Client: The target is a PAS domain S-box-containing protein from Pseudomonas: MFNKALKSELMARTAELATYKGLVGALERSMAVVEFSPDGKVLRANENFLSTMGYRADQLAGLSHRDFCTSALAGSAEYREFWNQLRAGQFVSGTFQRVGGQGQHIWLEASYNPVKDENGRVVKVVKYALDVTAKVASEAETRGRLAALDRAMAVIEFDLGGNVLTANDSSRS

The starting nanobody, numbered sequentially along its chain, is: QVQLVESGGGLVQAEGSLRLSCLVSGDDISDHHVGWYRQAPGKQREFVARIGFSGVKFYADSVRGRFTISKDNSKKTLYLQMGSLQPEDTAVYYCRLDEYGDYWGQGTQVTVSS

Modelled complex:
Amino acid sequence: MFNKALKSELMARTAELATYKGLVGALERSMAVVEFSPDGKVLRANENFLSTMGYRADQLAGLSHRDFCTSALAGSAEYREFWNQLRAGQFVSGTFQRVGGQGQHIWLEASYNPVKDENGRVVKVVKYALDVTAKVASEAETRGRLAALDRAMAVIEFDLGGNVLTANDSSRS
Amino acid sequence: QVQLVESGGGLVQAEGSLRLSCLVSGDDISDHHVGWYRQAPGKQREFVARIGFSGVKFYADSVRGRFTISKDNSKKTLYLQMGSLQPEDTAVYYCRLDEYGDYWGQGTQVTVSS
Repeated sequence: MFNKALKSELMARTAELATYKGLVGALERSMAVVEFSPDGKVLRANENFLSTMGYRADQLAGLSHRDFCTSALAGSAEYREFWNQLRAGQFVSGTFQRVGGQGQHIWLEASYNPVKDENGRVVKVVKYALDVTAKVASEAETRGRLAALDRAMAVIEFDLGGNVLTANDSSRS
Repeated sequence: QVQLVESGGGLVQAEGSLRLSCLVSGDDISDHHVGWYRQAPGKQREFVARIGFSGVKFYADSVRGRFTISKDNSKKTLYLQMGSLQPEDTAVYYCRLDEYGDYWGQGTQVTVSS
């Protein structure tokens, strides 16, 4: 009888769906998530994305991925190629400088993941991102301090035993 | 070099209105994020309003419902219509062309008397 086989199939599919929902939920709790149409329109975003970017939920209607990008990037051939790659189904990842709702600059470590339908066509792009703005700012500050210290005094390297390993070339001038 | 010239400030009574203008030269405002900022004496410069590439408008909570940002790309001019003005709106108002920017104007003073 087809009824018992159908019930078993439904139970298996239901369990599989619950597993996928759990995995997605774990990522949604920890990461900024935004979905785009293939032409770059915002389809939805989670609370982490809204908070990170400084947007309210009622501001998402009408937004495009261009609205999150700097003017220089949005006008570039590189930007057009980026979207061509996504529409072709190619995964793209990196560290990206973006523009928040109040014009603030935000650094995101992110991946763009095209989602295909059953016919192999890209129907949306899911972005997962982490805000690394504080990390980028901290690294720039540390680099500036180290450069200033190097200019002001000779740098002497020590091994774990306290012995001198190197000196910079401040002594040459 | 991009130059920004703000105008339209002045002294106005509480609940009054003003319209600020920002004329941009040396670039095309259609290619940039554009917005208004303000700085009261002794305070840091703060965000007021912005227009994104898709024409979506953003406002600081303190001005939403009272101020309206707009632009005219053909005139290279950004506007801020300020209504229901209060003494706490007293500040020098600056337009901004680019979020990378050091594209600040010289500012226009708005003073709201109680």

Consultant: All structures and binding effects here are computed predictions, not measurements.

Client: In the binder's CDR2, Ser54 hydrogen-bonds to target Asp67 through both side chain and backbone. What does serine 54 to valine do?

Consultant: It is predicted to weaken binding greatly, leaving no reliable bound arrangement. Valine lacks the hydroxyl that bonds to Asp67, and its branching may crowd the site. Serine stays.

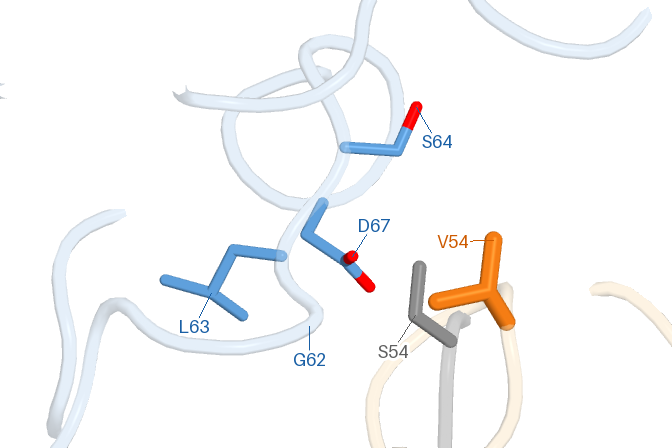
Serine 54 to valine near target Gly62 and Asp67, with the old side chain gray, the new one orange and target residues blue. The close-ups each come from a single predicted structure, whose polar contacts are dashed; only those that persist from model to model count as bonds in the text.

Client: Next door, binder Phe53 rests against target Arg66, Asp67, Ser71 and Ala74. What about phenylalanine 53 to leucine?

Consultant: This variant is predicted to strengthen binding and becomes the working design. Leucine still meets Arg66 and Ser71 and keeps the backbone bond to Asp67, though binder Arg50 loses a bond to target Tyr55. A smaller nonpolar group may fit this helical surface more comfortably.

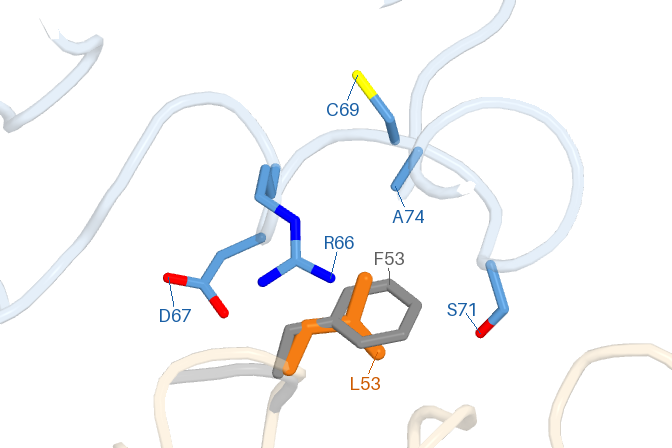
Phenylalanine 53 to leucine, beside target Arg66, Asp67, Ser71 and Ala74.

Client: And valine 56 to glutamate, where CDR2 lies against target Gly62 and Leu63?

Consultant: Binding is predicted to weaken sharply, so valine remains. No dependable complex emerges, but burying a charge against leucine is probably costly.

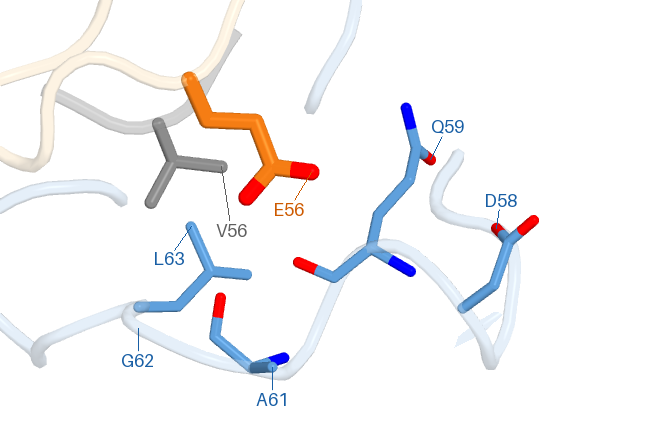
Valine 56 to glutamate, near target Gly62 and Leu63.

Client: CDR2's Arg50 bonds to the backbone of target Gly100 and Gly101 and touches Gly101 and Gly103. How does arginine 50 to methionine fare?

Consultant: The change is predicted to weaken binding and is dropped. Methionine keeps only the Gly103 contact, and binder Phe58 loses touch with Gly101. This glycine-rich loop likely favors arginine's hydrogen-bond donors, which methionine's side chain lacks.

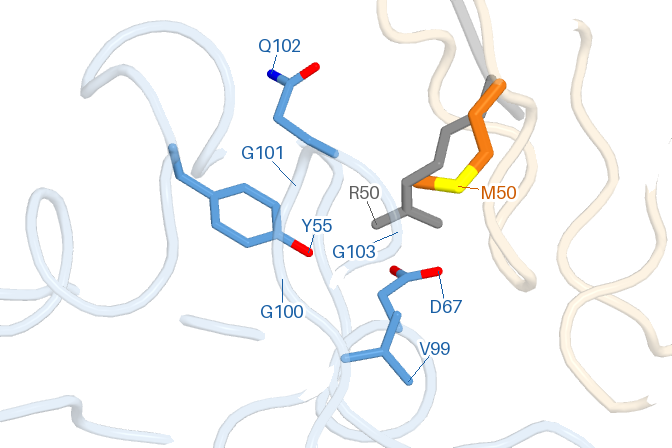
Arginine 50 to methionine, by target Gly100, Gly101 and Gly103.

Client: What about histidine 33 to arginine with phenylalanine 58 to tyrosine? CDR1's His33 touches target Asp67 and bonds to Cys69 and Ser71, while CDR2's Phe58 meets target Tyr55, Gln59 and Gly101.

Consultant: Together they are predicted to weaken binding severely, and neither is kept. With no trustworthy placement of the binder, this variant cannot show which change is responsible.

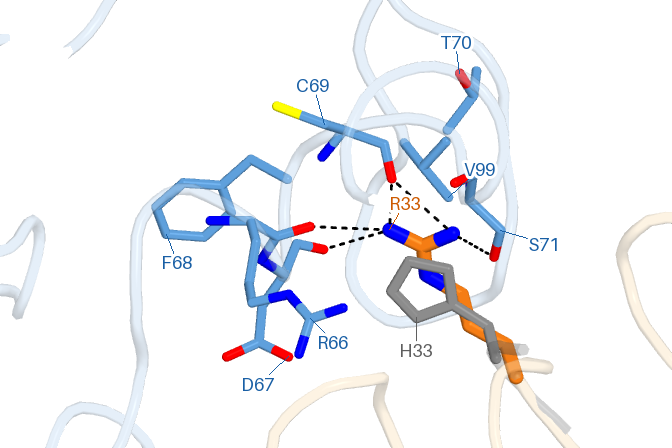
Histidine 33 to arginine, near target Asp67, Cys69 and Ser71.

Client: CDR1's Asp31 bonds to target Ser71 through its own backbone. Does aspartate 31 to asparagine matter?

Consultant: Predicted binding is essentially unchanged, and aspartate stays. The bond survives, presumably because it needs no particular side chain, although binder Asp98 loses a bond to Ser71.

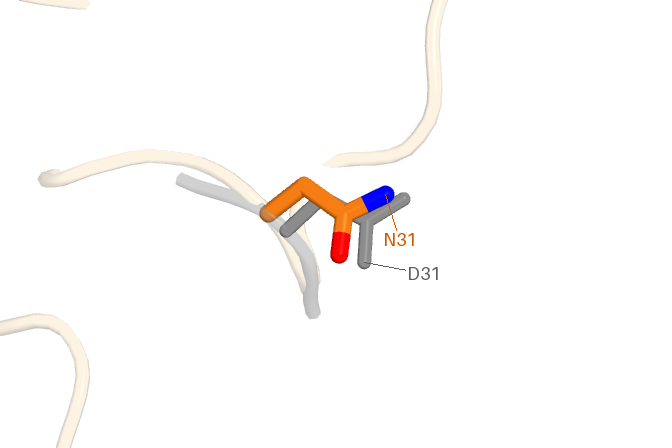
Aspartate 31 to asparagine, with no target residue close enough to draw.

Client: Binder Leu53 sits against target Arg66 and Ser71. What happens with leucine 53 to asparagine?

Consultant: That is predicted to weaken binding greatly, so leucine is retained. Asparagine adds hydrogen bonds to Ser71 and the Arg66 backbone, but leucine's packing disappears, as does binder Phe58's contact with target Gly101. The new bonds probably cannot repay the lost nonpolar contact and the cost of shedding water.

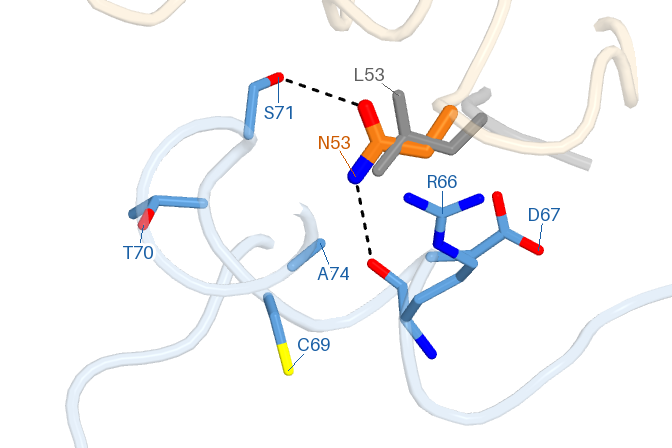
Leucine 53 to asparagine, beside target Arg66, Asp67 and Ser71.

Client: In CDR3, Asp98 bonds to target Ser71's backbone and side chain. What of aspartate 98 to histidine?

Consultant: Binding is predicted to weaken, and the working design stands. Histidine instead contacts target Val99, Gly103 and His105, bonding to Gly103's backbone. Binder His33 gains contact with Val99 but loses its Ser71 bond, while binder Glu99 gains one. These gains apparently fail to replace aspartate's hold on Ser71.

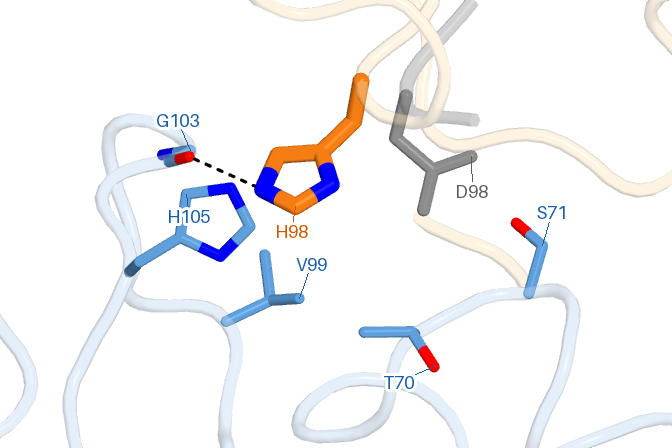
Aspartate 98 to histidine, among target Ser71, Val99, Gly103 and His105.

Client: Its neighbor Glu99 touches target Ser71 and Ala72, bonding to the latter's backbone. How about glutamate 99 to tyrosine?

Consultant: This is predicted to strengthen binding greatly and is carried forward. Tyrosine only grazes Ser71, so its own contacts do not explain the gain. Binder His32 now bonds to Ser71 and His33 meets target Val99, while binder His33, Phe58 and Arg64 lose other contacts. Removing a negative charge or resettling the loops may help.

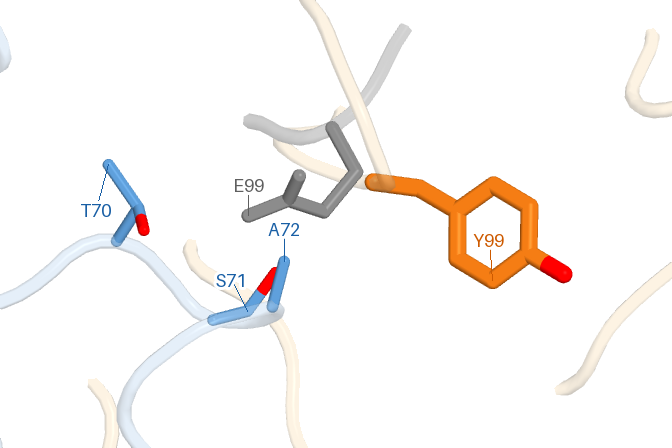
Glutamate 99 to tyrosine, near target Thr70, Ser71 and Ala72.

Client: And tyrosine 100 to asparagine, where CDR3 leans on target Ala72?

Consultant: It is predicted to leave binding about the same, so tyrosine stays. Asparagine hardly reaches Ala72, suggesting that this contact contributes little.

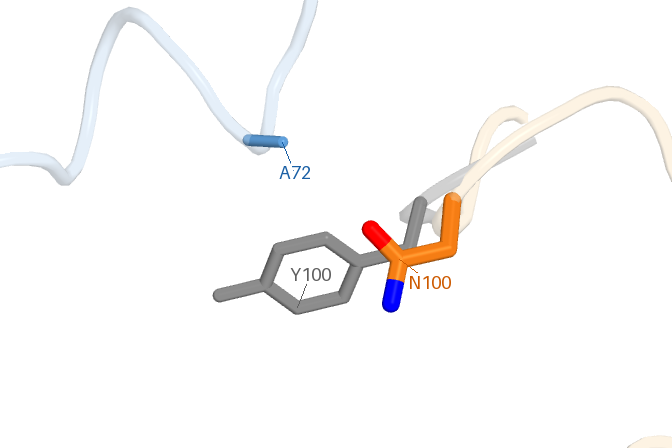
Tyrosine 100 to asparagine, beside target Ala72.

Client: Binder Phe58 now rests on target Tyr55 and Gln59. What does phenylalanine 58 to tyrosine do alone?

Consultant: It is predicted to weaken binding drastically, with no credible complex, and is discarded. The added hydroxyl may lack room or a bonding partner. This could account for the earlier paired result, leaving the effect of arginine at binder position 33 unknown.

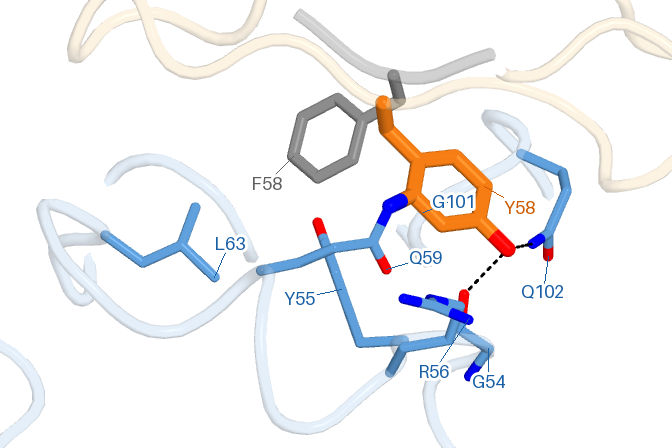
Phenylalanine 58 to tyrosine, near target Tyr55, Gln59 and Gly101.

Client: Suppose phenylalanine 58 to leucine replaces that same ring, together with glycine 52 to valine, where CDR2 just brushes target Asp67?

Consultant: The pair is predicted to strengthen binding, and both enter the working design. Val52 settles against Asp67, while Leu58 contacts target Tyr55, Gln59 and Gly101. Binder Ser54 gains a bond to target Gly62's backbone and binder Arg96 meets target Gly103, though binder His32, His33 and Arg50 lose contacts. Filling a gap while trimming a ring may improve the fit, but neither change can be credited alone.

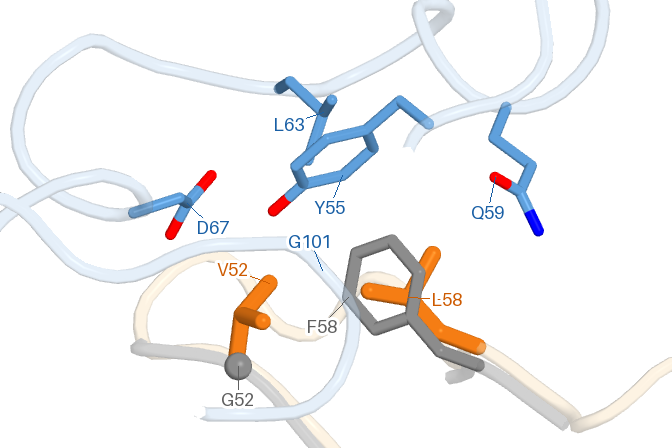
Phenylalanine 58 to leucine and glycine 52 to valine, with target Tyr55, Gln59, Asp67 and Gly101.

Client: With binder Leu58 against target Tyr55, Gln59 and Gly101, what follows from leucine 58 to valine?

Consultant: Predicted binding holds roughly steady, and leucine remains. Valine keeps Tyr55 and Gly101 but gives up Gln59, and binder Arg96 loses its packing against target Gly103. A new bond from binder Lys57's backbone to Gln59 may compensate.

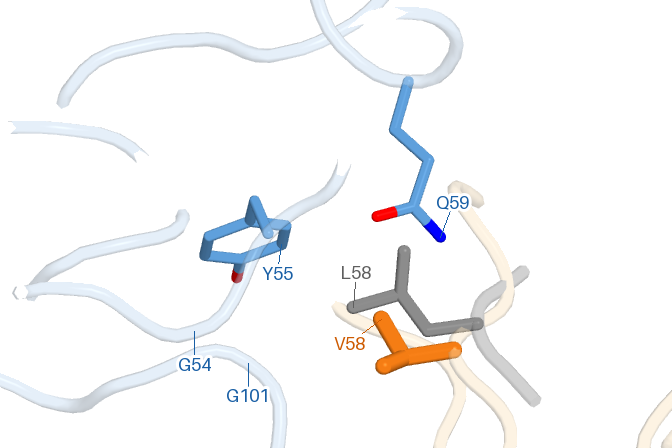
Leucine 58 to valine, by target Tyr55, Gln59 and Gly101.

Client: What about aspartate 31 to leucine with tyrosine 99 to arginine? Both binder residues skim target Ser71, and Tyr99 also brushes Ala72.

Consultant: Little difference in binding is predicted, so neither is adopted. Both replacements remain peripheral, while binder His32 gains contact with Ser71 and Asp98 loses its bonds there. Those bonds thus seem dispensable here, and the earlier gain at position 99 may owe more to losing glutamate than to adding a ring.

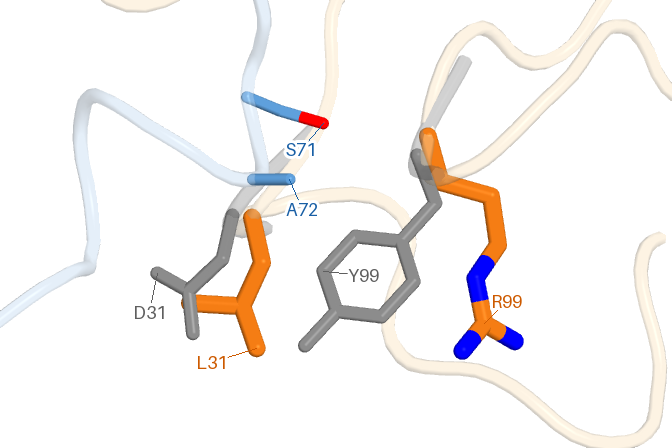
Tyrosine 99 to arginine and aspartate 31 to leucine, near target Ser71 and Ala72.

Client: Binder Ser54 bonds to target Gly62 and Asp67, and binder Tyr100 touches target Ala72. How does serine 54 to alanine fare with tyrosine 100 to phenylalanine?

Consultant: This variant is predicted to weaken binding greatly, gives no reliable complex and is set aside. Each change removes a hydroxyl. Serine's loss is the likelier cause, given the earlier single changes at these positions, but the pair cannot prove it.

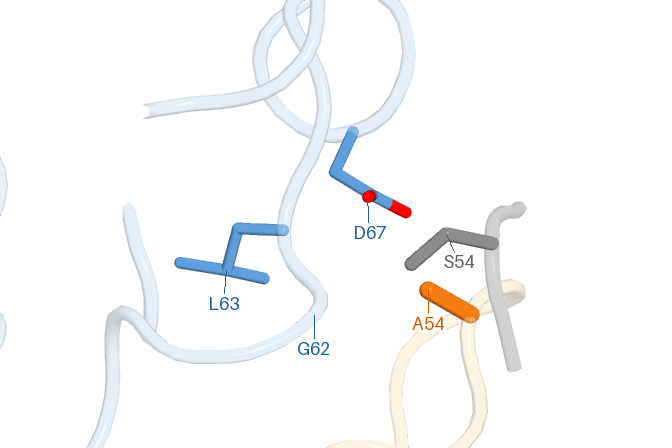
Serine 54 to alanine, beside target Gly62, Leu63 and Asp67.

Client: Which design comes out best overall?

Consultant: The one combining glycine 52 to valine, phenylalanine 53 to leucine, phenylalanine 58 to leucine and glutamate 99 to tyrosine. Together these are predicted to strengthen binding greatly over the start, with a confidently modelled interface. Its sequence is: QVQLVESGGGLVQAEGSLRLSCLVSGDDISDHHVGWYRQAPGKQREFVARIVLSGVKLYADSVRGRFTISKDNSKKTLYLQMGSLQPEDTAVYYCRLDYYGDYWGQGTQVTVSS

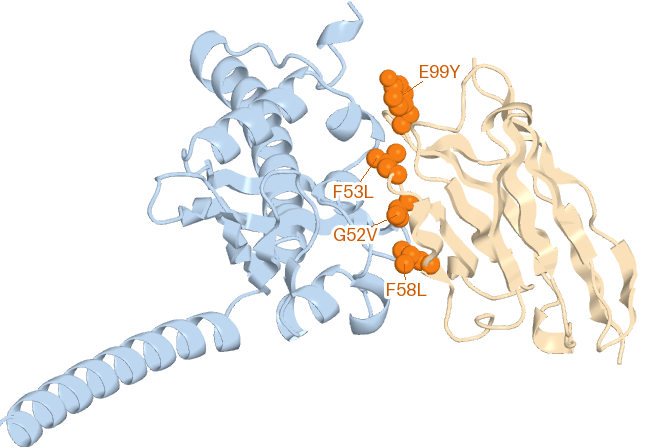
The whole final complex, with the target pale blue, the binder pale orange and side chains that differ from the start as orange spheres.

Client: So what does this target want from a binder?

Consultant: The predictions favor an interface centered on CDR2, with Arg50 bonding to the target's Gly100 and Gly101 backbone and Ser54 offering a small hydroxyl to target Asp67. Around them, they favor compact nonpolar side chains: leucine at 53, valine at 56, and valine at 52 paired with leucine or valine at 58. In CDR3, they prefer aspartate to histidine at 98 and tyrosine to glutamate at 99, where arginine also appears tolerated. Binder positions 31 and 100 seem permissive.

They argue against removing the hydrogen-bonding groups at binder positions 50 and 54, and against adding polarity at nonpolar contacts, as with asparagine at 53, glutamate at 56 or tyrosine at 58.